# Mutating a minibinder against ATP synthase subunit delta

The target is ATP synthase subunit delta from Mucispirillum.

Target sequence: MSNNTIARRYAGAFFSYINQNHASSAAKIWEEFSALASLCSTSSDFANVIKNPTISNDEKLAIFSALKKSGRISDELYKFIAVLIEKKRLTLFADIEKSVQQFIMEAENKVEAEAVFAEAANDAVKKELVKRLEHLTGKTIVLKDKIDPSVIGGVKVKLGSRLYDATIKGQLDKLKASLI

Starting binder: DDDDDDDDDDLEEELFRRYRRRFSFLKKLAIKLVKEMRRLQGEGGDDDDDEEDVEEDFDKEQDRLLRKYLRKKRKR

Folding the sequences together gives this model.
Amino acid sequence: MSNNTIARRYAGAFFSYINQNHASSAAKIWEEFSALASLCSTSSDFANVIKNPTISNDEKLAIFSALKKSGRISDELYKFIAVLIEKKRLTLFADIEKSVQQFIMEAENKVEAEAVFAEAANDAVKKELVKRLEHLTGKTIVLKDKIDPSVIGGVKVKLGSRLYDATIKGQLDKLKASLI
Amino acid sequence: DDDDDDDDDDLEEELFRRYRRRFSFLKKLAIKLVKEMRRLQGEGGDDDDDEEDVEEDFDKEQDRLLRKYLRKKRKR
């Protein structure tokens, strides 16, 4: 079983548990989780806690207990981390948090769309693109835009991990078909 | 048979000293991480209060874990 599959299983279990049993505090728990996950890349000390095999499980628990008692993480997040330590999955910490963010987006009926423009698009163009994508998908669109001068036809759009054939380019393809 | 306990006491004192040094390192690490998290969460203020609380908690845990460790070594 791949590390991504394992991480997604832990993330799904934690996400479901919090939303079912601690819904009123869920947003705070996810902010705490995200802040800790950002330390994996910005703090060599935190990365050491996560990855160093010479730091024992009891020693790791003492460090995370300090974070809990200081109010930096909630008891629910601490308990989840304790499970990860016990199951020897703490090295998946950042991957698990990334999967939780994906579950959060899914539950909010959101999908991330990457739009690559040949040149900078104004807000009106971006708003119209979002409207069309929302109509086609039935979901709330979180738009990322990029500029790539090599793009032909003005804009390319990617939705989440899948490509939808619901782009502005589709109107050009219909025009081409009508001329043949 | 009954005479072997004196050598174990000297070894236990050296293990105790090593364990205290390691726990001091872990305490400093925990304090640093608490401060880093506080700053990420946008809670400016006095880091010294967090430091005192973490030090007190670690000192209590150090004594507990060391006594537990020493009892296990004697039982073998």

Every structure and binding outcome described here is a computed prediction, not a measurement.

## Round 1: D53V

The binder's D53, in helix 2, makes no lasting contact with the target. Calculations indicate that D53V favors complex formation, and the variant becomes the working design. V53 rests against the target's K69 and S70. Valine probably suits the hydrocarbon stretch of the lysine and is easier to shield from water than a carboxylate.

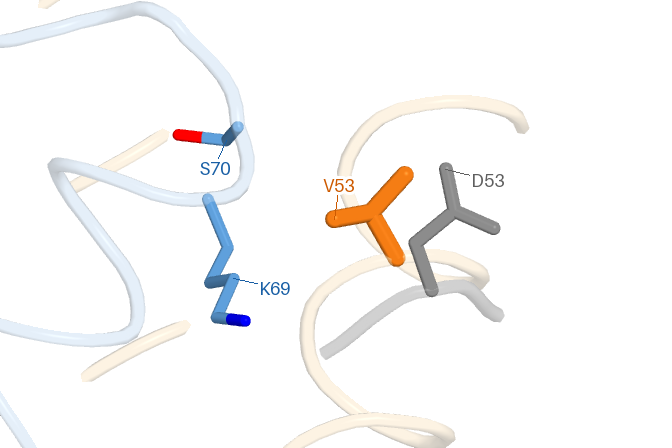
D53V beside target K69 and S70, with the old side chain in gray, the new one in orange and target residues in blue. In every panel, a dashed line is a polar contact in that particular model; only those that persist from model to model count as bonds in the text.

## Round 2: L40I

In helix 1, the binder's L40 lies against target A35 and L39. Carrying L40I, the binder is predicted to attach about as firmly, so the working design stands. I40 keeps these partners and adds target S38, while binder F58 loses target I63. Either hydrophobic isomer appears adequate.

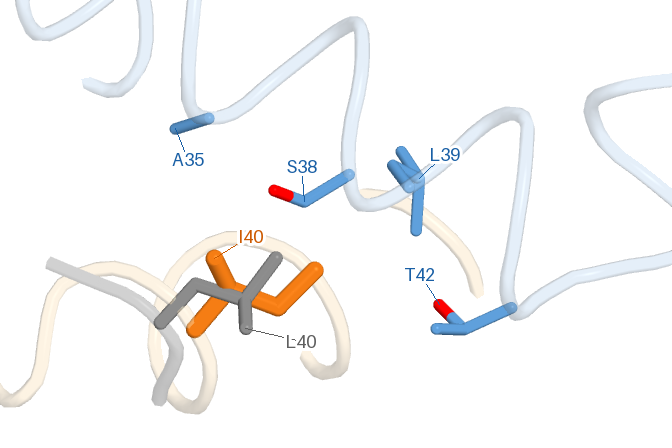
L40I with target A35, S38, L39 and T42.

## Round 3: M37N

The binder's M37, in helix 1, nestles among target A35, L36, L39, L67 and R72. With M37N, binding is expected to decrease sharply, and methionine stays. No reliable bound arrangement emerges for the variant. A short, polar asparagine would probably leave this largely hydrophobic pocket underfilled and its own amide without partners.

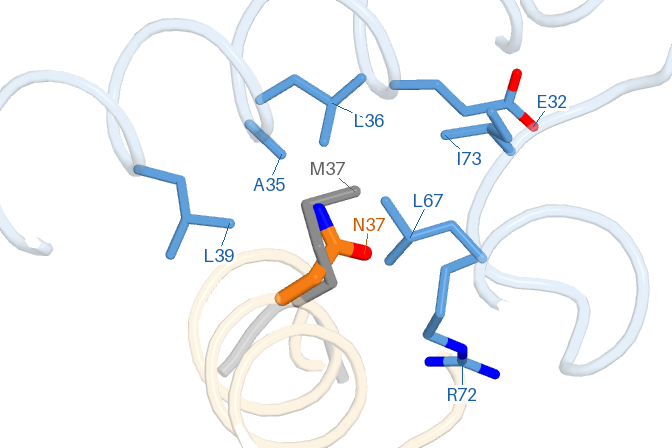
M37N with target E32, A35, L36, L39, L67, R72 and I73.

## Round 4: E43D/D57A/F58V

The binder's loop residue E43 forms a salt bridge with target R72. In helix 2, D57 touches target K69, and F58 covers target A62, I63 and A66. Calculations indicate that E43D/D57A/F58V disfavors complex formation, and the set is dropped.

D43 preserves the bridge and A57 meets target A66 and K69, but V58 only grazes A66. Lost hydrophobic coverage is a plausible cause, although the mutations are not tested separately.

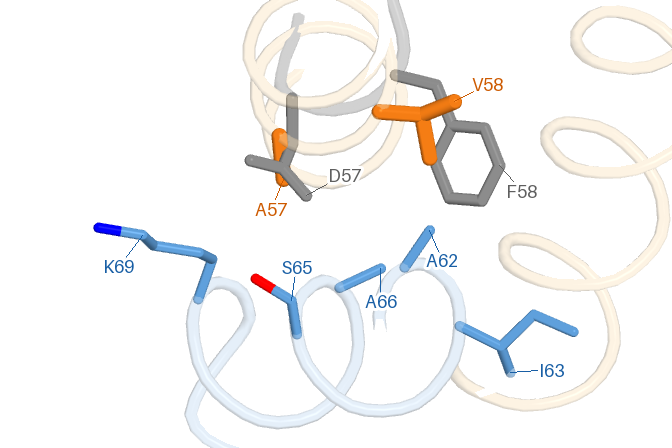
D57A and F58V with target A62, I63, S65, A66 and K69.

## Round 5: R38W

The binder's R38, in helix 1, lies against target R72, bringing like charges together. Carrying R38W, the binder is predicted to attach less firmly, so arginine remains. W38 still touches R72, and binder D50 and D57 gain salt bridges to target R72 and K69, respectively. These apparently helpful changes do not explain the decline.

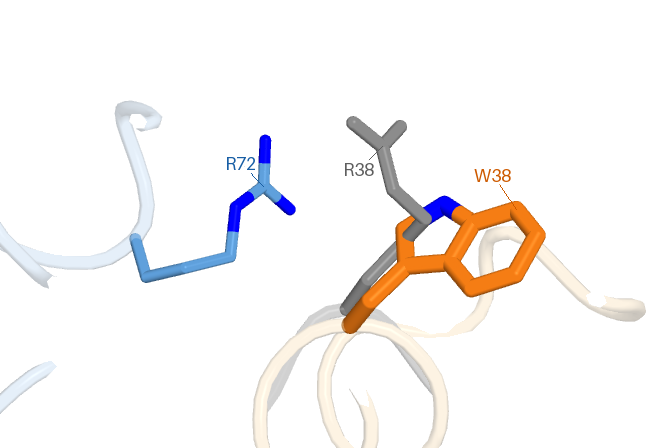
R38W with target R72.

## Round 6: L26M

The binder's L26, in helix 1, rests on target E59. With L26M, binding is expected to stay roughly level, and leucine is kept. M26 contacts target E59 and I63. Elsewhere, binder V34 and L40 gain contacts while L29, M37 and F58 lose some. Methionine seems to supply comparable nonpolar surface, with no net benefit from the rearrangement.

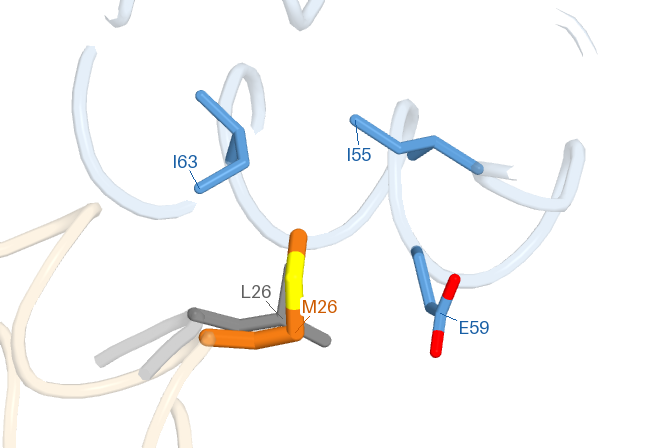
L26M with target I55, E59 and I63.

## Round 7: Q41R

The binder's Q41, in helix 1, hydrogen-bonds to both the backbone and the side chain of target R72. Calculations indicate that Q41R disfavors complex formation, and it is set aside. R41 keeps the backbone bond and touches target A35, but the side-chain bond disappears. The likely reason is that glutamine can both donate and accept hydrogen bonds, whereas arginine's charged group only donates.

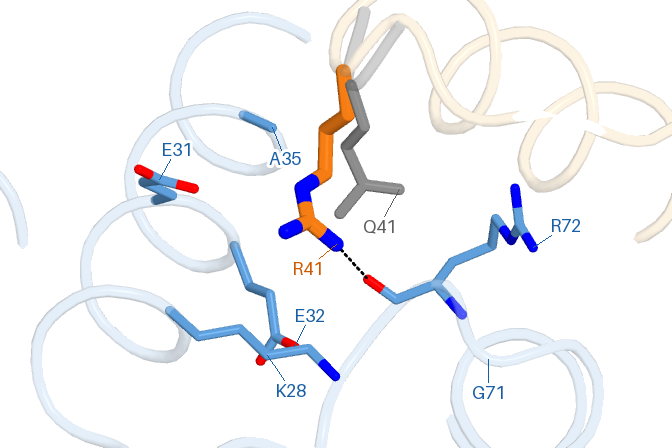
Q41R with target K28, E31, E32, A35, G71 and R72.

## Round 8: V54L

In helix 2, the binder's V54 sits against target A66. Carrying V54L, the binder is predicted to attach less firmly, so valine stays. L54 contacts target S70 instead. Binder V53 loses target K69 and binder F58 loses target I63, although binder E61 gains a salt bridge to K69. The larger side chain may disturb how the helix seats.

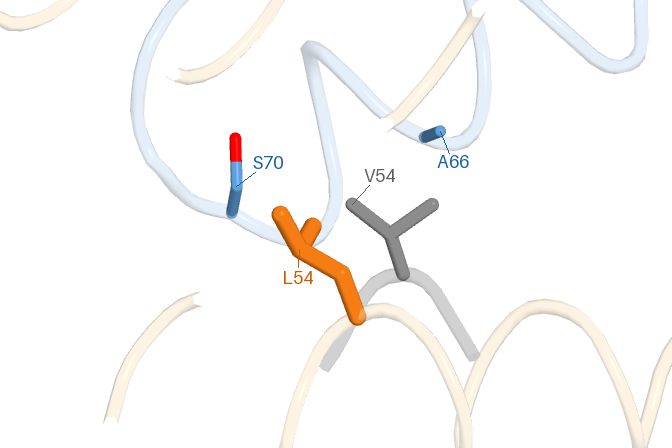
V54L with target A66 and S70.

## Round 9: R38E

This mutation reverses the charge of binder R38, which lies against target R72. With R38E, binding is expected to decrease, and the working design is unchanged. E38 hardly reaches R72 and forms no salt bridge with it, though binder D57 gains one to target K69. Since tryptophan also fares worse, arginine may contribute something that its contacts do not reveal.

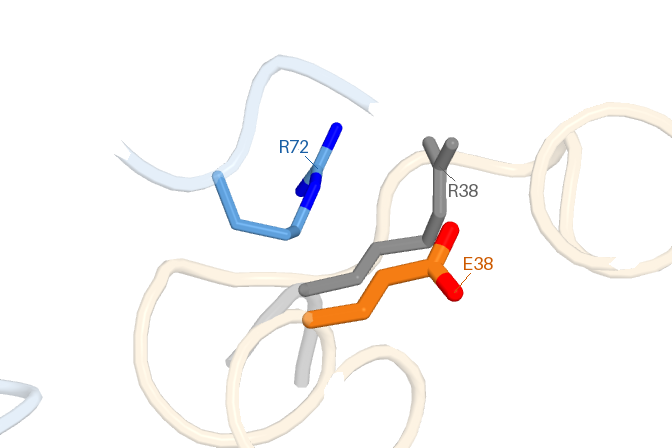
R38E with target R72.

## Round 10: V54I

Isoleucine adds a carbon to binder V54, the neighbor of target A66, while retaining its branching near the backbone. Calculations indicate that V54I disfavors complex formation, and it is not adopted. I54 stays on A66 and binder D57 bridges to target K69, but binder F58 again loses target I63. Together with the leucine result, this suggests little room for anything larger than valine.

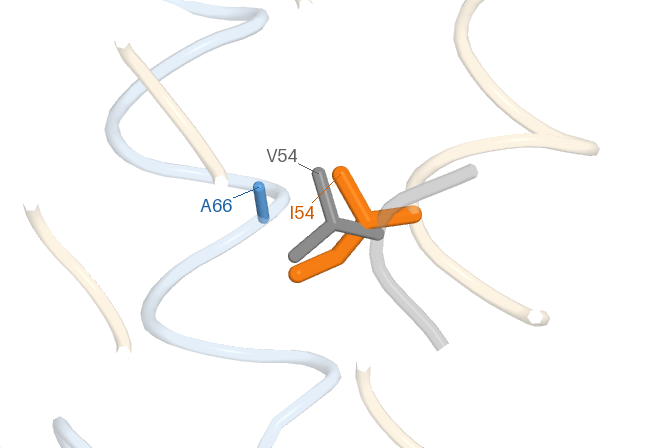
V54I with target A66.

## Round 11: L26Q

Here a polar amide replaces binder L26, which rests on target E59. Carrying L26Q, the binder is predicted to attach far less firmly, so leucine remains. Q26 still touches E59, without hydrogen-bonding to it, and binder L29 loses target V49. Methionine causes that same loss yet is tolerated, so the likelier cost is burying an unpaired polar group.

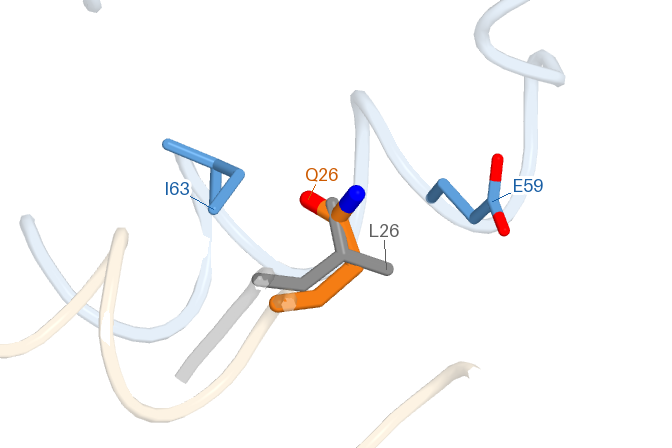
L26Q with target E59 and I63.

## Round 12: E36Q/D57E/F58M

In helix 1, binder E36 touches target L39 and hydrogen-bonds to target S43. In helix 2, D57 meets target K69, and F58 covers target A62, I63 and A66. With E36Q/D57E/F58M, binding is expected to increase, and this variant becomes the working design.

Q36 keeps its partners and adds a hydrogen bond to target D45, which a glutamate would tend to repel. The longer E57 hydrogen-bonds to target S65 and lies along S65, A66 and K69, while M58 preserves the phenylalanine's contacts. Binder K32 loses its salt bridge to target D45, and binder M37 loses target L67. The new hydrogen bonds may outweigh these losses, but no single mutation can be credited.

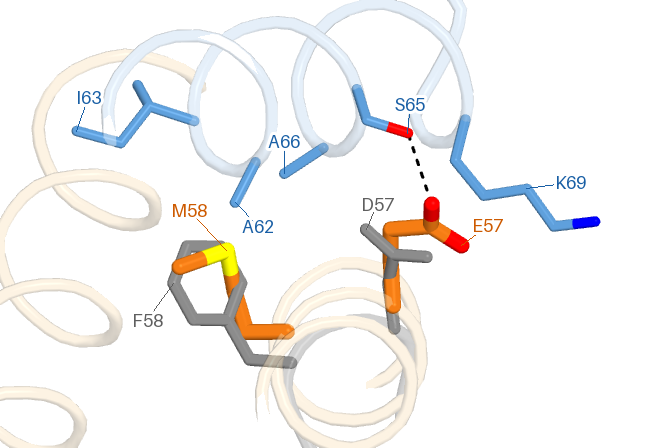
D57E and F58M with target A62, I63, S65, A66 and K69.

## Round 13: L26I/M37F/L65A

Binder L26 touches target E59, binder M37 sits among target A35, L36, L39 and R72, and binder L65, in helix 2, meets target D58. Calculations indicate that L26I/M37F/L65A strongly disfavors complex formation, and the set is discarded.

I26 adds target I63, and F37 adds target E32, L67 and I73, whereas A65 has no persistent partner. Binder Q36 loses target L39, and binder M58 loses target I63. The rigid ring may crowd its pocket, or the truncation at position 65 may remove useful support; this round cannot apportion the effect.

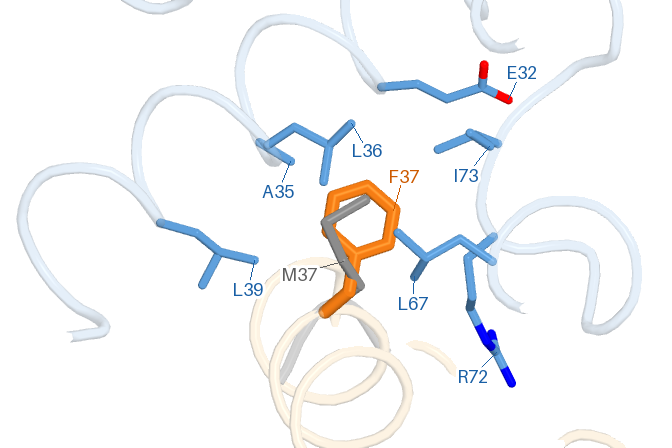
M37F with target E32, A35, L36, L39, L67, R72 and I73.

## Round 14: L29I

The binder's L29, in helix 1, lies against target D45, V49 and I63. Carrying L29I, the binder is predicted to attach with about equal firmness, and leucine is retained. I29 only brushes those residues. At target D45, binder K32 regains its salt bridge while binder Q36 loses its hydrogen bond. The gains and losses may roughly cancel.

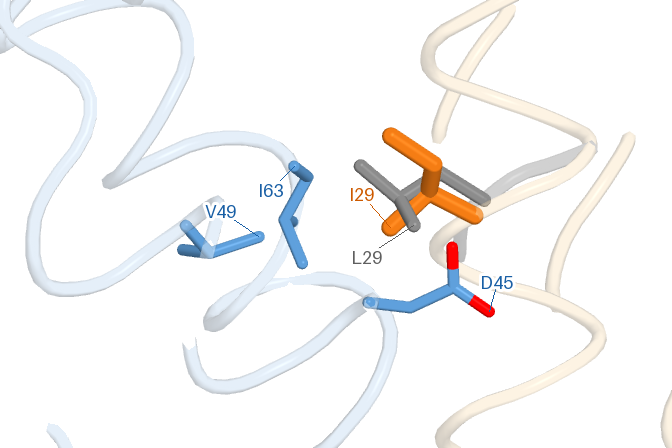
L29I with target D45, V49 and I63.

## Round 15: R22Y

In helix 1, binder R22 hydrogen-bonds to the backbone of target T54 and lies against target E59, forming a salt bridge with it. With R22Y, binding is expected to increase, and the variant becomes the working design.

Y22 rests on E59 and hydrogen-bonds to it, and binder Y19 now bonds to E59 too. Binder L26 gains target I55, while binder L29 loses target I63. Tyrosine's rigid ring and hydroxyl may serve this glutamate better than a flexible charged chain does.

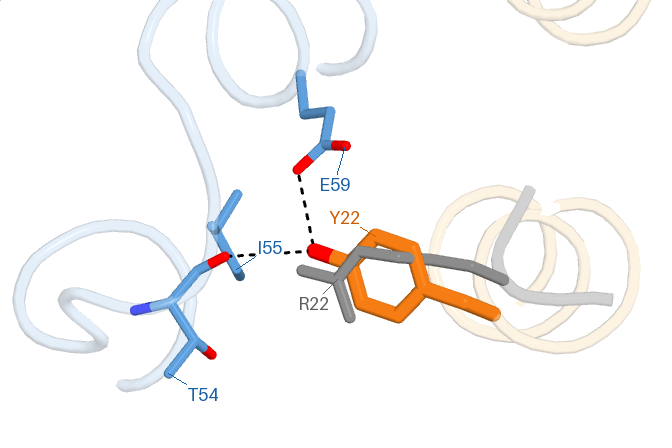
R22Y with target T54, I55 and E59.

## Round 16: A30G/E43R/D50S

Binder A30, in helix 1, grazes target I63 and A66, and binder D50, in helix 2, grazes target S70. Between them, loop residue E43 bridges to target R72. Calculations indicate that A30G/E43R/D50S disfavors complex formation, and the set is dropped.

G30 and S50 remain marginal contacts, while R43 puts a positive charge beside R72. Exchanging attraction for repulsion is a likely cost, though glycine may also weaken the helix and neither effect is isolated.

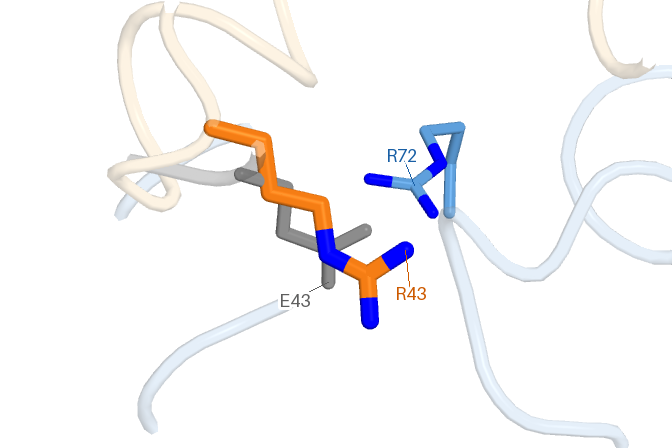
E43R with target R72.

## Round 17: L40I

Binder L40 still lies against target A35 and L39, now in a working design that has changed since round 2. Carrying L40I, the binder is again predicted to attach about as firmly, and leucine stays. I40 touches the same residues, suggesting that the exact branching matters little here.

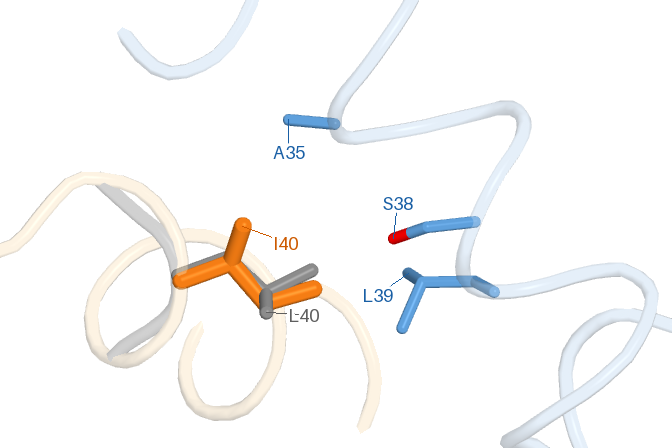
L40I with target A35, S38 and L39.

## The resulting design

The best design comes from round 15 and carries R22Y/E36Q/D53V/D57E/F58M. It is predicted to bind far better than the starting binder, with a confidently modelled interface.

Final binder: DDDDDDDDDDLEEELFRRYRRYFSFLKKLAIKLVKQMRRLQGEGGDDDDDEEVVEEEMDKEQDRLLRKYLRKKRKR

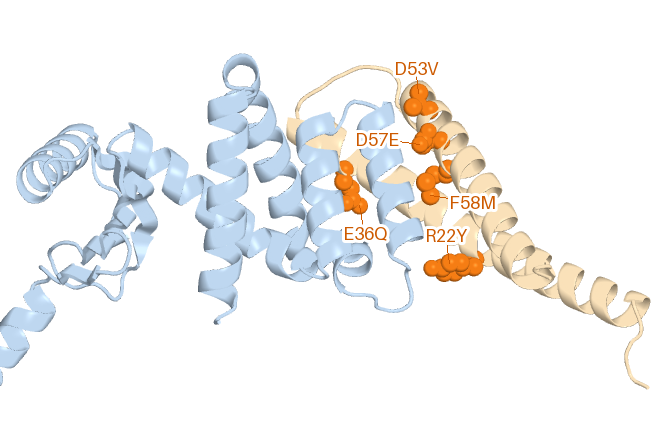
The final complex, with the target in pale blue, the binder in pale orange and side chains that differ from the start as orange spheres.

## What the target asks of a binder

The predictions favor well-fitted nonpolar side chains along both binder helices. In helix 1, these are methionine at 37 for the pocket around target A35, L36 and L39, leucine or methionine at 26, and leucine or isoleucine at 29 and 40. Binder L33 and V34, never varied, cover target F46 and L67. In helix 2, valines are favored at 53 and 54, with a substantial side chain such as methionine at 58 over target A62, I63 and A66.

Among polar contacts, the predictions favor tyrosine at binder position 22 for target E59, and glutamine at 41 for target R72, with an acidic residue at 43 and arginine retained at 38. Binder Q36, facing target S43 and D45, and binder E57, facing target S65, are supported only jointly with M58.

The clearest things to avoid in the binder are polar amides at 26 and 37, followed by extra bulk at 54, arginine at 41, and tryptophan or glutamate at 38. Valine at 58, phenylalanine at 37 and a positive charge at 43 are also suspect, although each appears only within a combination predicted to weaken binding.